The target is the DNA repair protein RadC from Roseburia, possibly a single domain of it.

Target sequence: MRIITYSTKINRENNLTELVKEKAYNYKTENKHLDCAEKIASMICDLFELHTAAEEYVYLLSLDTKCRILGIFEVGHGTVNACLLHTRKIMIRNLLCGAGTFIVVHNHPSGEVSVSKENISTTKRLFEAGRLIGIELLDHIIIGRKENGDSYGYAYYSMKEQGLLTTV

Starting binder: DDDDEFEDFEELFAEFIDQRGLPKAIKLAAKYLRKARKKLKAKILLALLQSKSDDDDDDDEDFIGILRKIKAALKNN

Predicted complex (target, then binder):
């Protein structure tokens, strides 16, 4: 499975946002589709080691309507207690990729996967914006870690699996 | 084709927003969005959503408000 990460820059001629390809990965998996939270969490941790990151990161996964990954963006890099999600910038990235759906993934550096009120509020805004623009939020996934012998494994919390996406 | 015809659209539409204001631009965009193919729809939405992007100081409430105005304009024919 080919995975491409993107960033964005302003085009000097027209002052509009354009995509910049950053890196390509050949993610080897027996899965033809990453169609559930566990598969997404496994891929993110395999590629980015998000479960052991010392700082908070937020990733946007832009998907087509068949759950194929069109691109992955780092959309947030916070230091304290906040998932900084700019809903407008997320939707611009989705539009630039031609996305029909999207997923947001972030970690808690503590390793805990508990959901904060801020996480819920941000998810509700993303869900409403997605509904209005026609690019559906499929899930918001929190990544943590758990001990696995003498190393770390990952833990995850899916707001979709917990029924939290539709609580506006 | 559609790409050549619409290369200038984003620039012309951004100028329209600057001169006439966002409410009038949303009304105009709604007429095109009803009949536009996926590629043109994305370009129209990108132009609308980037028109006020000076900095990272965007308020999500303002952004969602813009989306609601676009959706309302689409319903009103």
């Amino acid at each position: 499975m080919r995975i491409i990460t993107y960033s964005t820059k302003i085009n000097r001629e027209n002052n509009l946002t354009e995509l910049v390809k950053e890196k390509a990965y050949n993610y080897k998996t027996e899965n033809k589709h990453l169609d559930c939270a566990e598969k997404i969490a496994s891929m993110i941790c395999d590629l980015f080691e998000l479960h052991t990151a010392a700082e908070e990161y937020v990733y946007l996964l832009s998907l087509d309507t068949k759950c194929r990954i069109l691109g992955i963006f780092e959309v947030g890099h916070g230091t304290v207690n906040a998932c900084l999600l700019h809903t407008r910038k997320i939707m611009i990235r989705n539009l630039l990729c031609g996305a029909g759906t999207f997923i947001v993934v972030h970690n808690h550096p503590s390793g805990e996967v508990s959901v904060s009120k801020e996480n819920i509020s941000t998810t509700k805004r993303l869900f409403e914006a997605g509904r209005l623009i026609g690019i559906e939020l499929l899930d918001h996934i929190i990544i943590g870690r758990k001990e696995n012998g003498d190393s770390y494994g990952y833990a995850y919390y899916s707001m979709k699996e917990q029924g939290l996406l539709t609580t506006v | 084709d559609d790409d050549d015809e619409f290369e200038d659209f984003e620039e012309l539409f951004a100028e329209f927003i600057d001169q006439r204001g966002l409410p009038k631009a949303i009304k105009l965009a709604a007429k095109y969005l009803r009949k536009a193919r996926k590629k043109l729809k994305a370009k129209i939405l990108l132009a609308l959503l980037q028109s006020k992007s000076d900095d990272d100081d965007d308020d999500d409430e303002d952004f969602i408000g813009i989306l609601r105005k676009i959706k309302a304009a689409l319903k009103n024919n």

All structures and binding effects described here were predicted by computation, and none was measured.

The first variant put alanine in place of Leu67, in binder helix 4, and was predicted to weaken binding. Leucine had rested against the target's Ala129, Leu132 and Ile133. The variant could not be placed reliably, and a methyl group was probably too short to cover that nonpolar patch. The starting design remained the template, the best design so far.

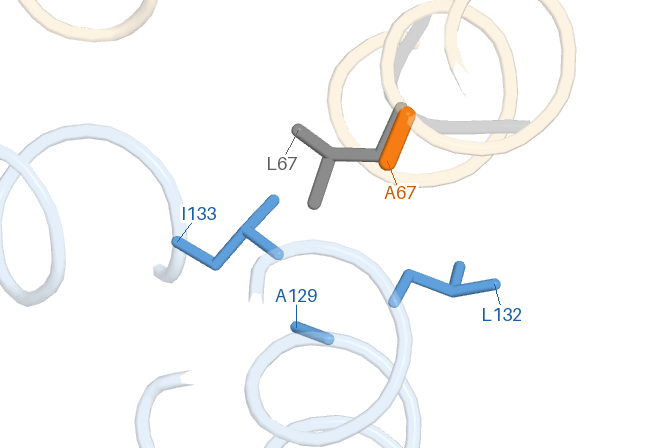
Alanine (orange) in place of binder Leu67 (gray), with target Ala129, Leu132 and Ile133 (blue). Here and below, any dashes link polar atoms that lie close in one sampled model; the text counts only contacts that most of the models share.

With valine in place of Ile64, also in helix 4, computed binding went down. Isoleucine had leaned on the target's Arg125, and the variant's position was uncertain. Valine is one carbon shorter and may have fallen short of the arginine.

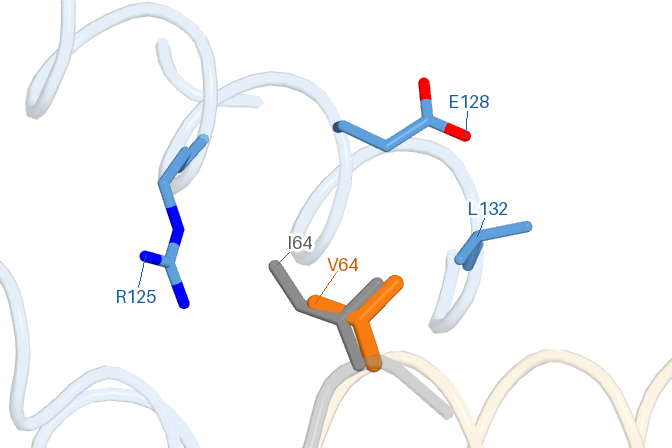
Valine in place of binder Ile64, near target Arg125, Glu128 and Leu132.

Isoleucine in place of Leu67 was expected to reduce affinity, and no dependable binding geometry emerged. The two residues are equally large, but isoleucine branches closer to the backbone. Together with the alanine result, this suggested that the patch around target Leu132 needed leucine's shape as well as its bulk.

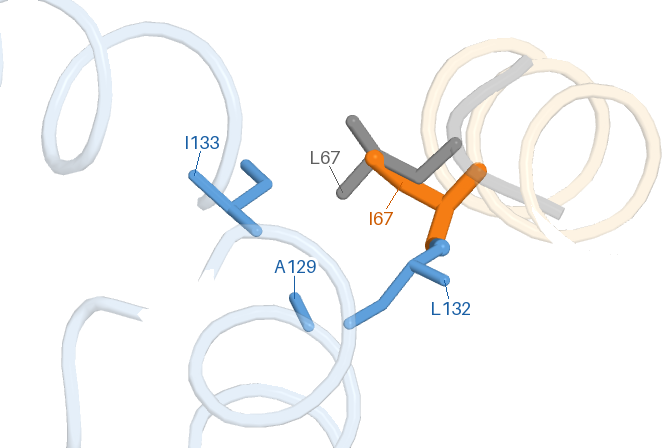
Isoleucine in place of binder Leu67, beside target Ala129, Leu132 and Ile133.

A variant with tryptophan in place of Leu46, in binder helix 3, was expected to be a weaker binder. Leucine had nestled against the target's Ile92, Leu95 and Leu96. The new complex was poorly defined, perhaps because the broad indole ring did not fit among them.

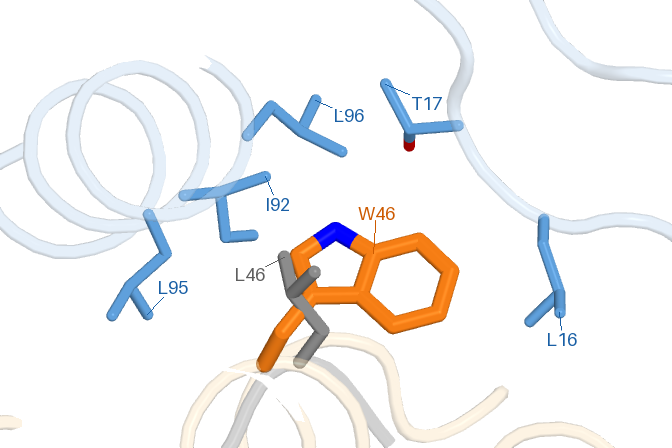
Tryptophan in place of binder Leu46, with target Leu16, Ile92, Leu95 and Leu96.

Aspartate in place of Leu46 was predicted to weaken binding greatly, again without a trustworthy placement. Burying a carboxylate against those same nonpolar side chains would strip away its water and offer no polar partner in return.

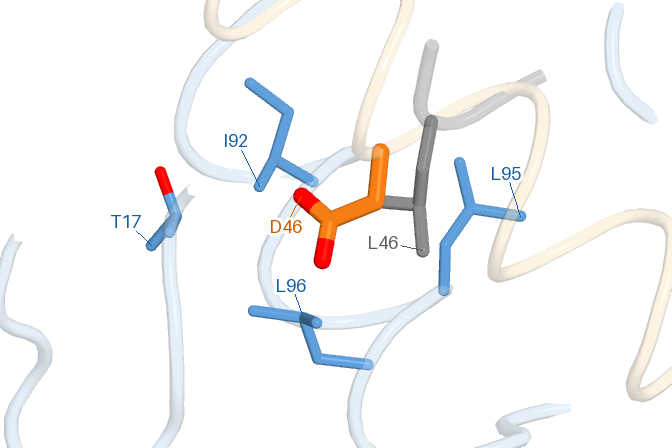
Aspartate in place of binder Leu46, overlaid on the template's pose by target Ile92, Leu95 and Leu96.

Computed binding also fell with glutamate in place of Leu45. This helix 3 leucine had touched the target's Leu95 and Ile133, bridging two helices. The variant's contacts were uncertain, but a charge probably suited that oily surface poorly. The template was still the starting design.

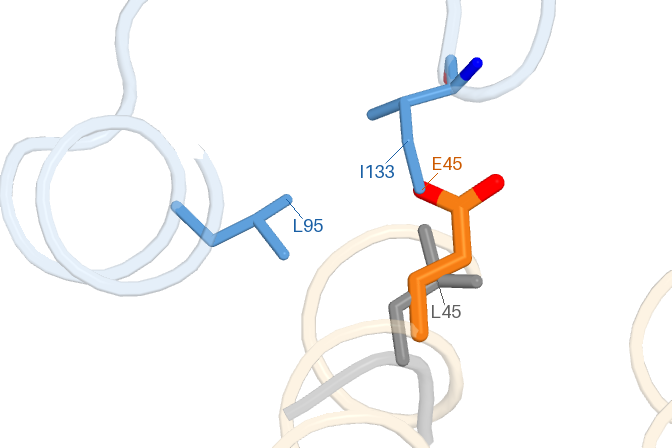
Glutamate in place of binder Leu45, next to target Leu95 and Ile133.

Phenylalanine in place of Leu49, in helix 3, was predicted to strengthen binding. Leucine had met the target's Ile92 and made a backbone hydrogen bond with Arg88. Phenylalanine kept both and also reached target Met91, Leu95 and Ile133, so the ring apparently filled nonpolar space that leucine had left open. This variant became the template.

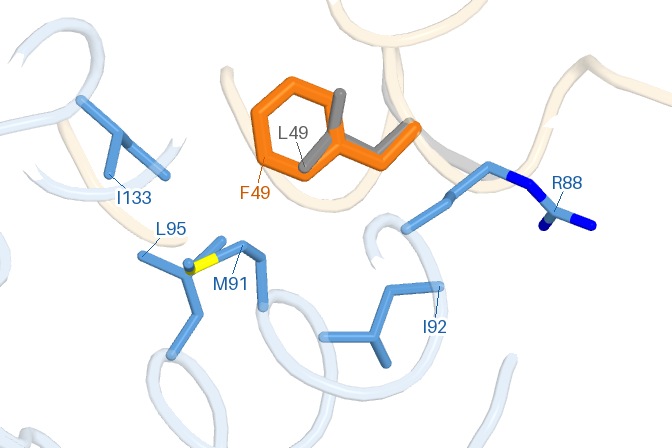
Phenylalanine in place of binder Leu49, among target Arg88, Met91, Ile92, Leu95 and Ile133.

Lysine in place of Ala47, in the same helix, was expected to enhance affinity and was carried forward. Neither residue held a steady contact with the target. Elsewhere, binder Asp58 gained a contact with target His86, while binder Glu10, Glu11 and Lys38 lost theirs with target Leu16, Asn14 and Gly98, respectively. These shifts did not readily explain the gain.

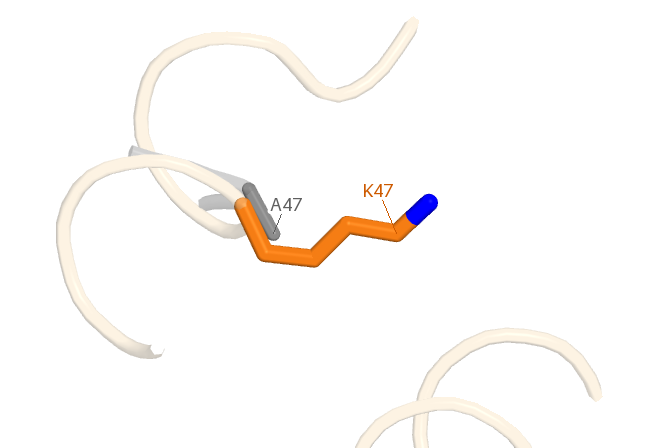
Lysine in place of binder Ala47, with no target residue close enough to draw.

Phenylalanine in place of Ser53, in the loop between binder helices 3 and 4, left computed binding about the same. Neither side chain engaged the target consistently, and the template was unchanged.

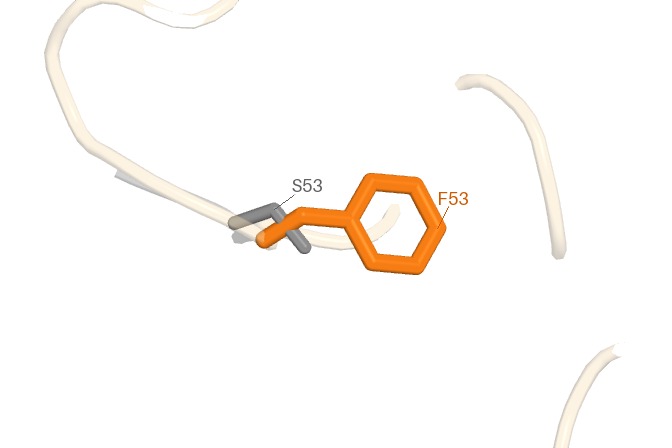
Phenylalanine in place of binder Ser53, with no target residue near enough to show.

The next variant combined phenylalanine in place of Ser53 with proline in place of Asp54, and was expected to be a stronger binder. Neither position had a lasting target contact before or after. However, binder Asp56 formed a salt bridge with target Arg88, while binder Phe49 lost touch with target Met91, and binder Asp58 with target His86. Since Phe53 alone had made little difference, proline probably mattered, alone or with it, perhaps by stiffening the acidic loop. Both edits entered the template.

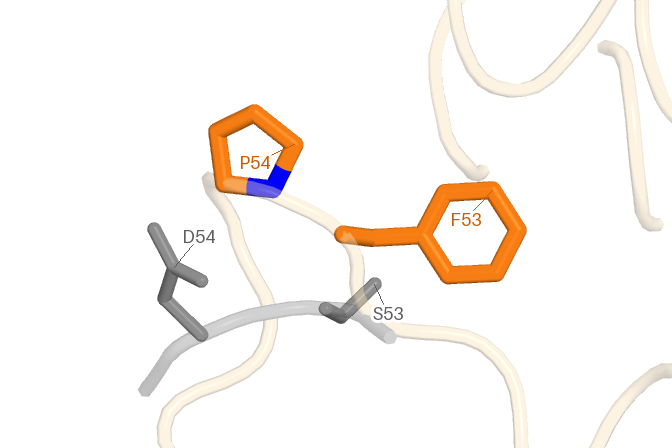
Phenylalanine and proline in place of binder Ser53 and Asp54, with the old binder overlaid on the new pose and no target residue close enough to draw.

With tyrosine in place of Phe49, computed binding dropped sharply. The residue kept its backbone hydrogen bond with target Arg88 and its contacts with Ile92, Leu95 and Ile133. Elsewhere, binder Lys38 lost a hydrogen bond to the backbone of target Gly98, and binder Leu45 and Ile64 parted from target Ile133 and Ala129, respectively. The added hydroxyl may have been costly to bury and nudged the binder out of place.

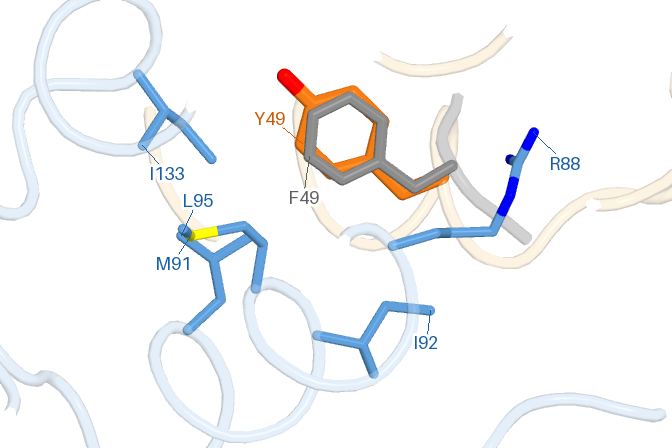
Tyrosine in place of binder Phe49, among target Arg88, Met91, Ile92, Leu95 and Ile133.

Histidine in place of Phe49 was likewise expected to reduce affinity greatly, and the binder found no well-defined position. Its smaller, polar ring was presumably a poor match for target Ile92, Leu95 and Ile133. Like tyrosine, it suggested that this site needed a wholly nonpolar side chain. Phe49 stayed.

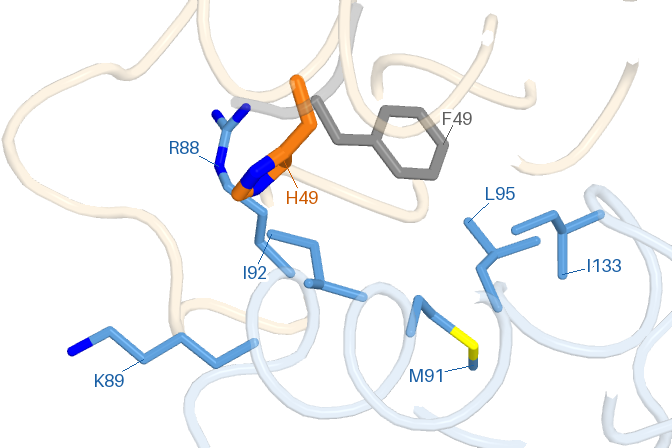
Histidine in place of binder Phe49, overlaid on the template's pose by target Arg88, Ile92, Leu95 and Ile133.

Histidine in place of Asp60 together with leucine in place of Ile64, both in helix 4, was predicted to weaken binding. Aspartate had hydrogen-bonded to the backbone and side chain of target Thr87 and formed a salt bridge with Arg125, whereas histidine made no steady contact. Leucine kept isoleucine's contact with target Ala129 and added Arg125 and Glu128. Binder Phe63 and Leu67 reached target Ile133 as binder Leu45 left it, and binder Asp58 lost a salt bridge with target Arg88. The missing polar bonds were a plausible cause, but neither edit was tested alone, and neither was kept.

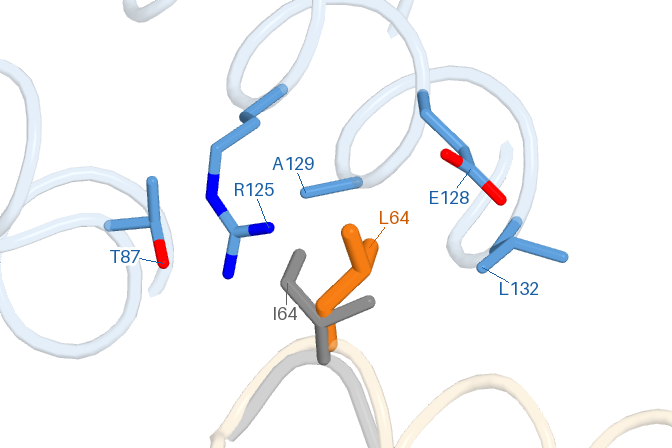
Leucine in place of binder Ile64, near target Arg125, Glu128 and Ala129.

Proline in place of Ala42 gave what was expected to be a much weaker binder, with no reliable placement. Alanine had only grazed the target's Leu95, so the likelier cause lay in the backbone. Proline lacks an amide hydrogen and could have distorted helix 3, which carried much of the interface.

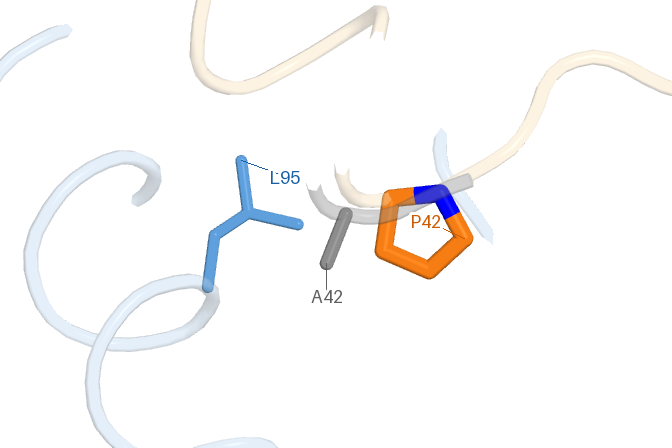
Proline in place of binder Ala42, beside target Leu95.

Computed binding went up with isoleucine in place of Leu46, and this variant became the template. Isoleucine met the same target residues, Ile92, Leu95 and Leu96. Around it, binder Phe6 and Lys47 reached target Leu16, and binder Ala42 settled against target Leu95. Binder Gln50, Ile64 and Lys71 lost contacts with target Ile92, Ala129 and Leu132, respectively. Keeping the size and nonpolar character while moving the branch may have seated the helix better.

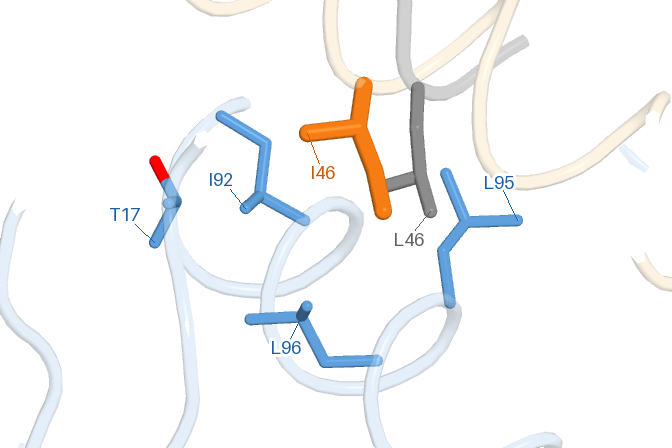
Isoleucine in place of binder Leu46, with target Ile92, Leu95 and Leu96.

Glutamate in place of Asp60 was expected to reduce affinity and was not kept. It preserved the hydrogen bonds to target Thr87 and newly touched His86, but lost the salt bridge with Arg125 despite remaining in contact with it. Binder Ile64 gained contacts with target Glu128 and Ala129, while binder Lys38 lost its hold on target Gly98, and binder Phe49 no longer lay against target Arg88. The longer side chain probably could not position its charge to serve both the threonine and Arg125.

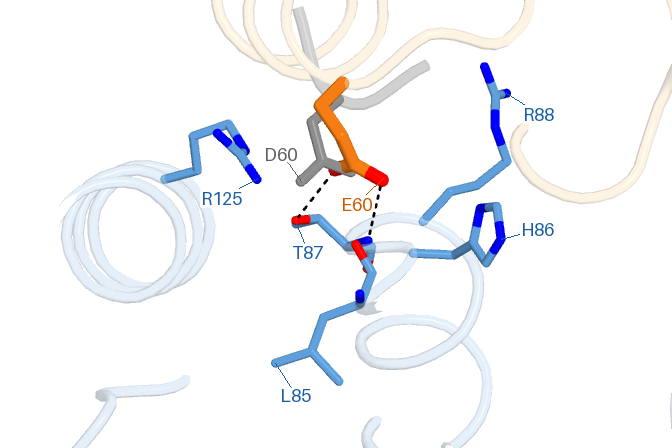
Glutamate in place of binder Asp60, near target His86, Thr87 and Arg125.

The best design overall carried Ile46, Lys47, Phe49, Phe53 and Pro54. It was expected to be a much stronger binder than the starting design, and its interface was modelled with confidence.

Final binder: DDDDEFEDFEELFAEFIDQRGLPKAIKLAAKYLRKARKKLKAKILIKLFQSKFPDDDDDDEDFIGILRKIKAALKNN

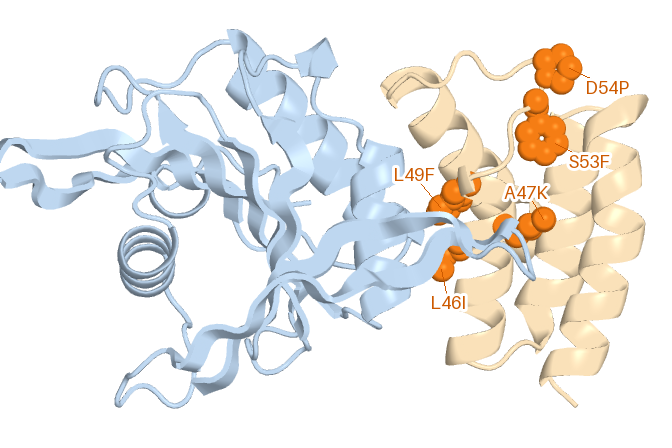
The final complex, with the target in pale blue, the binder in pale orange and the side chains that differ from the start as orange spheres.

Overall, the predictions favored closely fitting nonpolar side chains against the target's helical surface of Ile92, Leu95, Leu96, Ala129, Leu132 and Ile133. On the binder, that meant leucine at 45 and 67, isoleucine at 46 and 64, and phenylalanine at 49. Around this core they favored the short Asp60, linked to target Thr87 and Arg125, and a loop containing Phe53 and Pro54, whose Asp56 and Asp58 paired with target Arg88. Lys47 was also favored, for unclear reasons. Binder Gln50 bonded to target Asn15 and Thr17, Phe63 lay against target Met91, and Arg68 paired with target Glu128, though these positions were never varied.

The predictions disfavored charge at binder positions 45 and 46, polar rings at 49, tryptophan at 46 and proline at 42 within helix 3. They also disfavored smaller side chains at 64 and 67, isoleucine at 67 and a longer acid at 60.